# Reshaping an antibody against a Nocardioides SseB family protein

A leucine on one strand of the target, an SseB family protein from Nocardioides, offered the starting antibody Fv both a hydrophobic side chain to pack against and a backbone to hydrogen-bond with.

Target sequence: MIRDNAVLRSEIQLVHAGVADGESLVESLRRSELLVPSAADGAPLTTELDGVLWVLAFTSEQALAVYADARGAVTRSTYFLTLPGSLLQDVALPALGRPGGIAVDLGSAFPMLFPAAEPVVEAVA

Starting design: VH: EVQLVESGGGLVQPGGSLRLSCAASGFTFNIYSMHWVRQAPGKGLEWVASIATGSGSTYYADSVKGRFTISADTSKNTAYLQMNSLRAEDTAVYYCARVLIGYLYYFDYWGQGTLVTVSS VL: DIQMTQSPSSLSASVGDRVTITCRASQSISSYLAWYQQKPGKAPKLLIYSASRLQSGVPSRFSGSRSGTDFTLTISSLQPEDFATYYCQQYRSLPYTFGQGTKVEIK

Predicted starting complex, target first:
């Protein structure tokens, strides 16, 4: 089944080319149906990089396979759920209880990291 | 502890060449893009070049296109700036800085810089 | 190219003063603006990103705001370690460009 992530992938490539539109990118992430490698109980798999837990998400089975191959897991089926990015941002990240983010297509040529928002410092008028 | 250590600066005559290095440690190098930003003595900051360490894509300021080449060696966690056909206006402290491969392109960590002086 | 016009170019202030520095973009940059602090002989240090978000480890006396293409860095109560030069930077599009800087000096 072909996933409808083409808009997200195109926007990620534009960001890599130095054309920033982070608001559109985050909105596209939230609407995208991402492949999320998961444990048997449905918990999203994470990887820790530099003290941050990154929830793994992929725009295609091909992108997931690239990541799994780099980890030496290519000979087994990878269990995954198809989840909207909004669920990851609004439910999965808060549930980590520590600094987190979403890593999209990690290990590919065009990865994109979406850190959880830091607490907003109020603007002084 | 994040570290970025620039080296390779020095005195060079106009038309000469230098190669700068930026040795990185204390972080996952391949989830960052690496950048060079320079500051002429008593002047402000000017972005010079960047490289996405994963894809190898490179970008240059117009003032250095065709003369400078940015590269990276991920096995050594090091970025480089090859500077050819140097001019007096290239005199500056050259900083390397990193940007997380994300949608926010600010420089969250800077090295201490290396001075390049182009003078007869 | 997007021009960043920063004002004032310098100011003198005392410890405890409220300090405000402004930066204007020549076109819309949304909230893709960062503020940096640079002390003499040192590299710049990130203070604020996304116009108003405080970088980890930066004291809460620093804040940023946006009104259209006008951006403001505020130091609510100036401390001795805050005497430095401050730069804004747009990161909406290449080439990334900086304001000319604002030097904050002891009165």
């Amino acid at each position: 089944m072909i996933r409808d992530n083409a808009v997200l992938r195109s926007e990620i490539q534009l960001v890599h080319a130095g054309v920033a539109d982070g608001e559109s990118l985050v909105e596209s992430l939230r609407r995208s149906e991402l492949l999320v490698p998961s444990a048997a109980d449905g918990a999203p798999l994470t990887t820790e990089l530099d003290g941050v837990l990154w929830v793994l998400a992929f725009t295609s089975e091909q992108a997931l396979a690239v990541y799994a191959d780099a980890r030496g897991a290519v000979t087994r089926s990878t269990y995954f759920l198809t989840l909207p990015g909004s669920l990851l941002q609004d439910v999965a990240l808060p549930a980590l209880g520590r600094p987190g983010g979403i890593a999209v297509d990690l290990g590919s040529a065009f990865p994109m990291l979406f850190p959880a928002a830091e607490p907003v410092v109020e603007a002084v008028a | 502890e994040v570290q970025l250590v620039e080296s390779g600066g020095g005195l060079v005559q106009p038309g000469g060449s230098l190669r700068l290095s930026c040795a990185a440690s204390g972080f996952t190098f391949n989830i960052y893009s690496m950048h060079w930003v320079r500051q002429a003595p008593g002047k402000g900051l000017e972005w010079v070049a960047s490289i996405a360490t994963g894809s190898g894509s490179t970008y240059y300021a117009d003032s250095v296109k065709g003369r400078f080449t940015i590269s990276a060696d991920t096995s050594k966690n090091t970025a480089y700036l090859q500077m050819n056909s140097l001019r007096a206006e290239d005199t500056a402290v050259y900083y390397c800085a990193r940007v997380l491969i994300g949608y926010l392109y600010y420089f969250d960590y800077w090295g201490q810089g290396t001075l390049v002086t182009v003078s007869s | 190219d997007i021009q960043m016009t920063q004002s004032p170019s310098s100011l003198s202030a005392s410890v405890g003063d409220r300090v405000t520095i402004t930066c204007r973009a020549s076109q819309s940059i949304s909230s893709y603006l960062a503020w940096y602090q640079q002390k003499p002989g040192k590299a710049p240090k990130l203070l604020i990103y996304s116009a108003s978000r405080l970088q980890s480890g930066v004291p809460s006396r620093f804040s940023g705001s946006r009104s259209g293409t006008d951006f403001t860095l505020t130091i609510s109560s100036l401390q001795p370690e805050d005497f430095a030069t401050y730069y804004c930077q747009q990161y909406r599009s290449l080439p990334y460009t900086f304001g000319q800087g604002t030097k904050v000096e002891i009165k």

Antibody residues carry H: or L: for the heavy or light chain and are numbered sequentially along each; target residues have no prefix. All structures and outcomes were computed predictions, untested by experiment. Each mutant was built on, and compared with, the baseline, meaning the best design up to that point.

## The third loops and their neighbours

When H:Y105Q was applied, binding was predicted to strengthen greatly. In CDR-H3, the tyrosine had packed on V15 and A20 and hydrogen-bonded to the V15 backbone. Glutamine kept only the V15 packing, but H:Y103 gained a backbone hydrogen bond with L113, the strand leucine. The slimmer side chain may have let the loop settle against that strand. This mutant became the baseline.

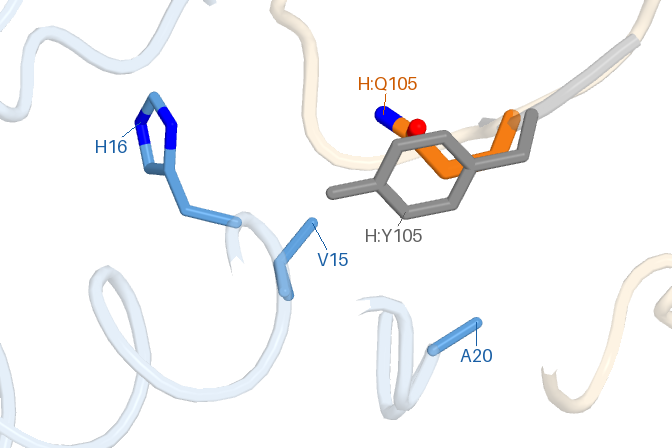
H:Y105Q near V15, H16 and A20, with the old side chain gray, the new one orange and target residues blue. The close-ups each come from a single predicted structure, whose polar contacts are dashed; the discussion ignores those that don't recur across predictions.

Introduced together, H:S55L + H:G102I + L:R92V gave a far lower predicted affinity. H:S55 in CDR-H2 had packed on F110, H:G102 had grazed V15, M112 and L113, and L:R92 in CDR-L3 had hydrogen-bonded to the A20 backbone. The mutant could not be docked reliably. A branched isoleucine may have crowded the glycine's space, although no replacement could be singled out.

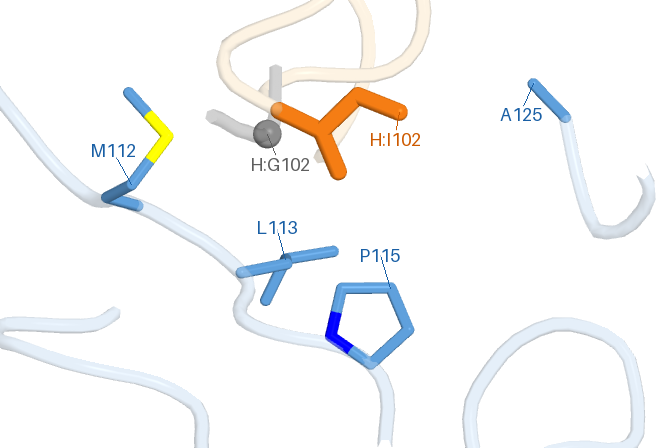
H:G102I with M112, L113, P115 and A125.

H:Y59I + H:I101M + L:R92K left predicted affinity about as it was. In CDR-H2, H:I59 still touched A17 but lacked the tyrosine's hydrogen bond to the H16 backbone. H:M101 kept the backbone bond with L113 while shifting its packing from P111 and L113 to H16. L:K92 lost the bonds to A20. New contacts, from H:S55 to the A109 backbone and L:R53 to E118, perhaps offset the losses. The baseline stayed.

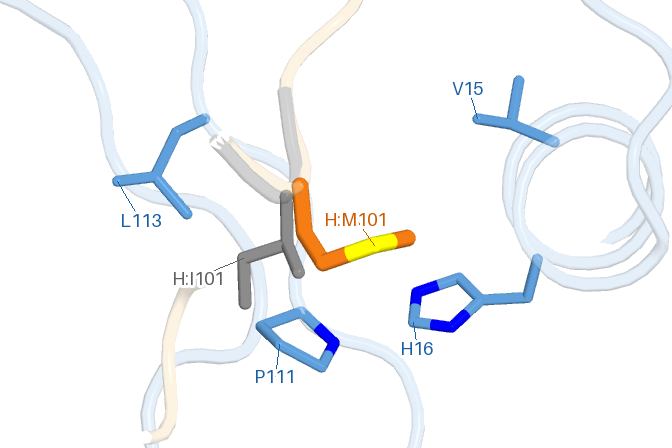
H:I101M with V15, H16, P111 and L113.

## CDR-H1 and the hydrophobic patch

For H:I31G, the computed call was far worse. This CDR-H1 isoleucine had rested on L49 and L113, and with glycine no dependable pose emerged. Removing the side chain probably uncovered the two leucines and loosened the loop.

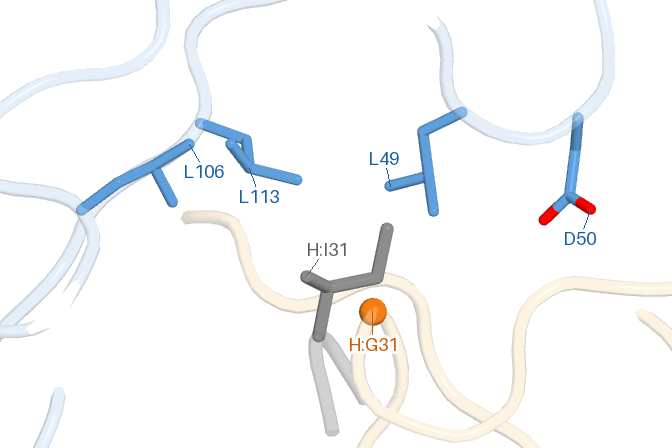
H:I31G with L49, D50, L106 and L113.

When H:Y32F + L:S30T + L:R92S was applied, binding was expected to weaken sharply. H:F32, like the tyrosine, only brushed D50, and L:T30 in CDR-L1 lost the serine's faint contact with E23. L:S92 kept the backbone-to-backbone bond with A20 but not the arginine's additional bond. H:Y103 also lost its bond with L113, suggesting a disturbance that reached the centre of the site.

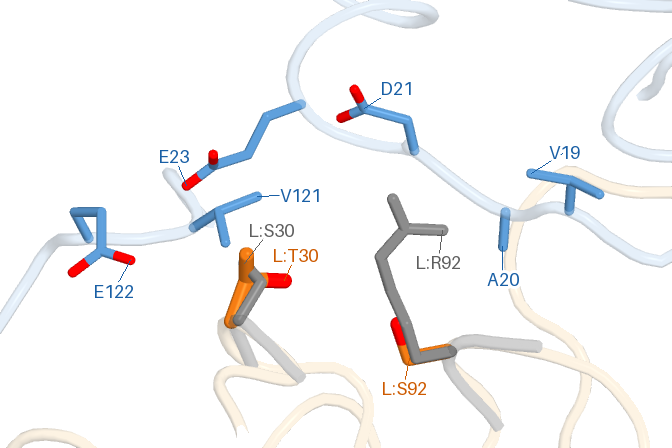
L:R92S and L:S30T with V19, A20, D21 and E23.

Introduced into the baseline, H:T28P + H:Y103T + L:L94V severely compromised predicted affinity. H:T28 had hydrogen-bonded to D50, H:Y103 had covered G22, L25, V26, F114 and P115, and L:L94 had packed on G18 and bonded to its backbone. No credible complex was found. Proline lacks threonine's hydroxyl and backbone NH, which could have mattered beside an aspartate, but the other replacements also altered established contacts.

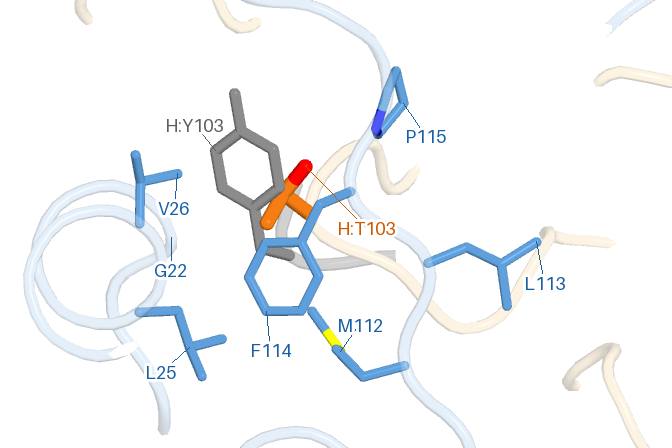
H:Y103T with G22, L25, V26, L113, F114 and P115.

H:L100T weakened predicted affinity. The CDR-H3 leucine had packed on L113, whereas the shorter, polar threonine made no lasting contact. H:I101 lost P111 and its backbone bond with L113, and H:Y59 lost its bond to H16. Fresh contacts with D50, W54 and M112 did not compensate. The leucine seemed to help hold the loop in register with the strand.

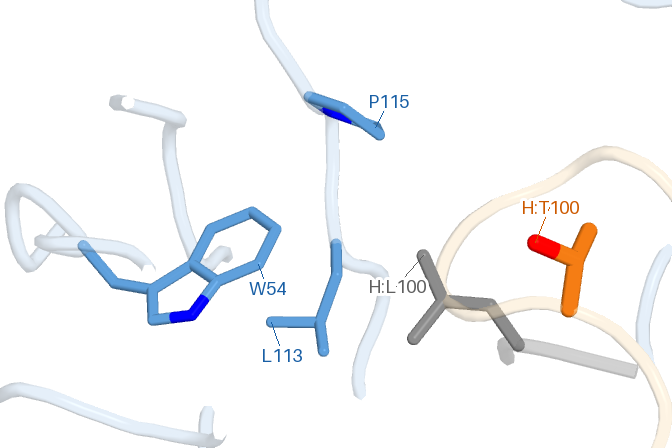
H:L100T with W54, L113 and P115.

For H:Y32I + L:S30T, the computed call was much worse. The original residues had only skimmed D50 and E23, respectively, yet the mutant had no trustworthy pose. Such light contacts did not explain the result. Both poorly ranked mutants that altered H:Y32 also carried L:S30T, so the two positions could not be disentangled.

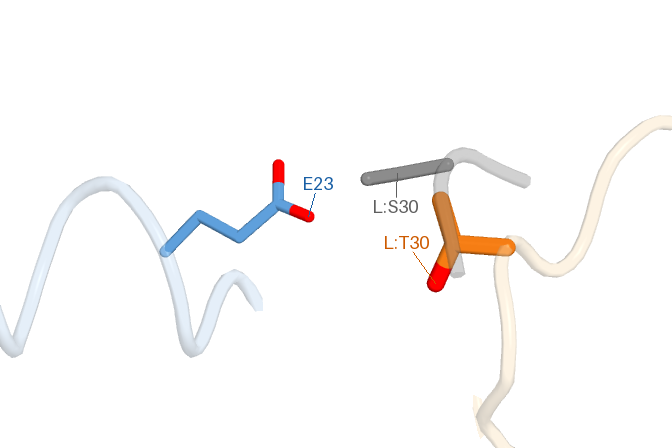
L:S30T beside E23.

When H:F27H was applied, binding was predicted to weaken. Both rings scarcely reached D50, so the contacts offered no explanation. Phenylalanine at this position commonly packs inward to support CDR-H1, a job that the more polar histidine may have done less well.

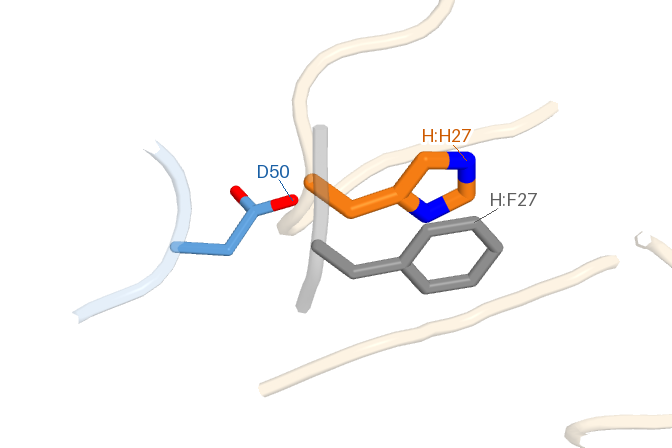
H:F27H beside D50.

Introduced as a pair, H:I31V + H:S55L gave a greatly reduced predicted affinity. The shorter valine kept L113 but lost L49, which H:T28 now touched. H:L55 packed on A109 as well as F110. Extra contact was therefore no guarantee of benefit, though either replacement could have caused the drop.

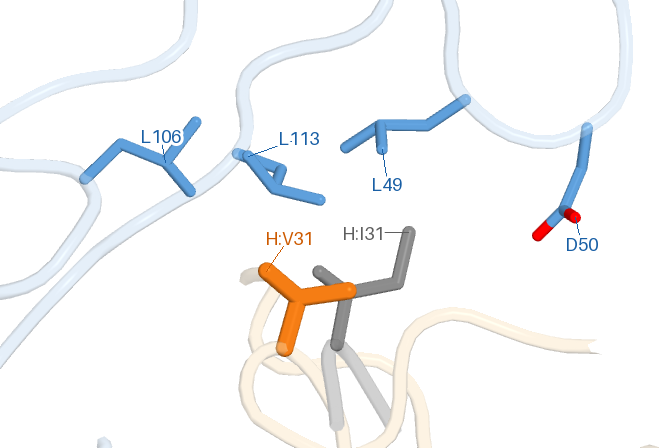
H:I31V with L49, D50, L106 and L113.

## CDR-H3 and CDR-H2 along the strand and helix

H:G102S + L:Y91P improved predicted affinity. Where glycine had hardly touched the target, serine packed on L113 and P115, plausibly filling a small gap. In CDR-L3, proline remained as marginal to A20 as tyrosine had been. Nearby, H:I101 gained packing on H16, L:R92 packed on A20, and L:Y49 hydrogen-bonded to E118. The credit belonged to the pair, and both were carried forward.

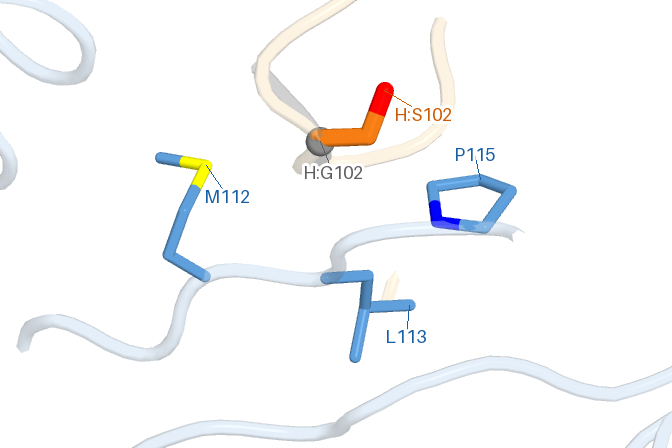
H:G102S with M112, L113 and P115.

For H:Y103P, the computed call was no real difference. Proline's compact ring still packed on G22, L25, V26 and F114, but lost P115 and the backbone bond with L113. H:I101 picked up M112, while H:I31, H:Y59 and H:S102 lost contacts with L49, H16 and L113, respectively. Nonpolar cover apparently mattered more here than aromaticity. The baseline kept its tyrosine.

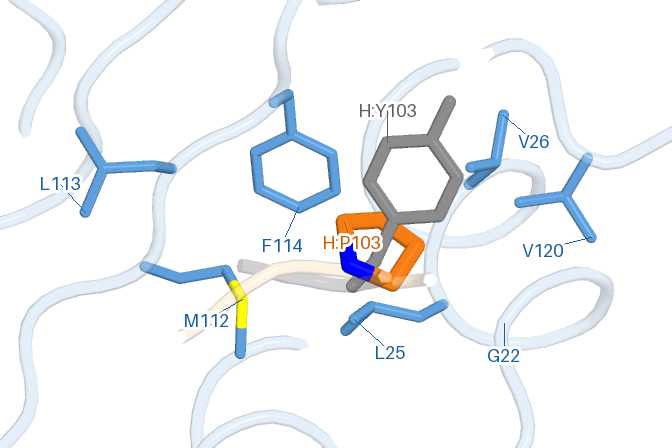
H:Y103P with G22, L25, V26, L113 and F114.

When H:T53V + H:S57L + H:I101M was applied, binding was predicted to strengthen. In CDR-H2, H:V53 stayed clear of the target, as threonine had, but H:L57 reached H16 and A17, which serine had not. H:M101 added V15 to its H16 packing and kept the L113 backbone bond. H:S55 now packed on and hydrogen-bonded to H16, while H:Y59 released H16 and A17 and H:I31 released L49.

Longer nonpolar side chains seemed to enclose this stretch of helix better. However, H:I101M had also appeared in a neutral mutant and was never tried alone. All three replacements entered the baseline.

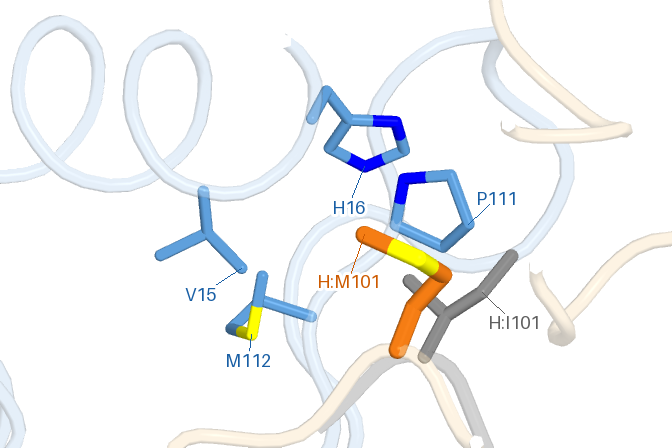
H:I101M with V15, H16, P111 and M112.

## The rim of the site

Introduced together, H:T28N + H:I31F + L:L94E gave a far poorer predicted affinity. H:N28 kept the backbone bond to D50 but lost threonine's other bond. H:F31 left L113 for L49, L106 and P111. L:E94 preserved the G18 contacts while placing a charge where leucine had been, and L:Y32 gained a bond to the E23 backbone. The bulky phenylalanine may have fitted poorly, but its effect was not isolated.

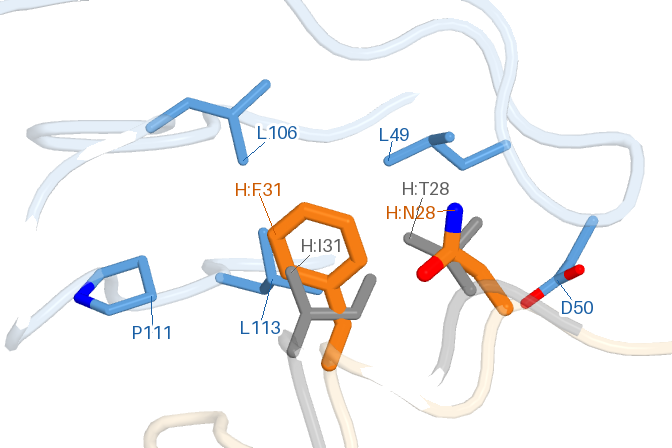
H:I31F and H:T28N with L49, D50, L106, P111 and L113.

L:S52F left predicted affinity essentially unchanged. The CDR-L2 serine had made no stable contact, whereas phenylalanine reached V120, and L:Y32 again bonded to the E23 backbone. This peripheral packing was probably too exposed to add much, and the replacement was not kept.

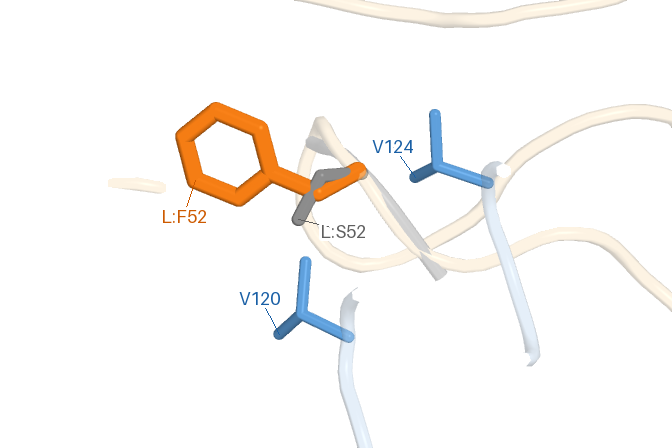
L:S52F with V120 and V124.

## The interface as a whole

The best design combined H:T53V + H:S57L + H:I101M + H:G102S + H:Y105Q + L:Y91P. It was predicted to bind far better than the starting antibody, with a confidently modelled interface.

Final design: VH: EVQLVESGGGLVQPGGSLRLSCAASGFTFNIYSMHWVRQAPGKGLEWVASIAVGSGLTYYADSVKGRFTISADTSKNTAYLQMNSLRAEDTAVYYCARVLMSYLQYFDYWGQGTLVTVSS VL: DIQMTQSPSSLSASVGDRVTITCRASQSISSYLAWYQQKPGKAPKLLIYSASRLQSGVPSRFSGSRSGTDFTLTISSLQPEDFATYYCQQPRSLPYTFGQGTKVEIK

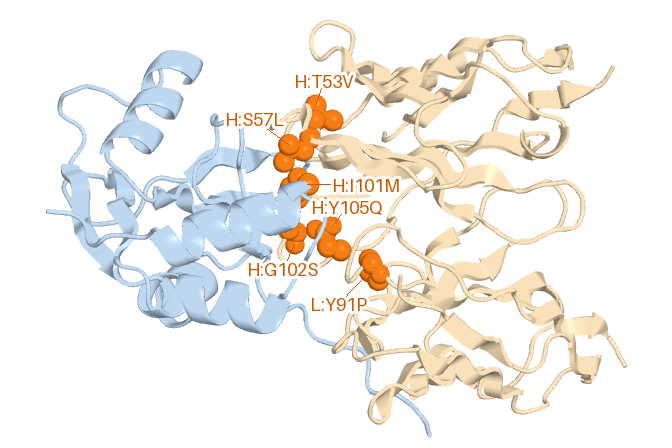
The final complex, with the target pale blue, the binder pale orange and side chains that differ from the start as orange spheres.

The predictions favored a binder centred on L113, with nonpolar packing from H:I31 and H:L100, a small serine at H:102, and backbone bonds from H:101 and H:103. The patch of G22, L25, V26 and F114 accepted either tyrosine or proline at H:103. Glutamine was preferred to tyrosine at H:105.

Around V15, H16 and A17, the favored combination was the long nonpolar side chains of H:M101 and H:L57 beside the small, hydrogen-bonding H:S55. At the edges, the best design retained H:T28 against D50, and L:Y32, L:R92 and L:L94 along the stretch from G18 to G22.

The predictions argued against removing the H:31 side chain or putting the polar replacements tested at H:27 and H:100. Less certainly, because these changes came in groups, they disfavored resizing H:I31, placing leucine at H:55 or isoleucine at H:102, and altering H:T28, H:Y32, L:S30 or L:L94. Extra bulk near V120 brought no predicted gain.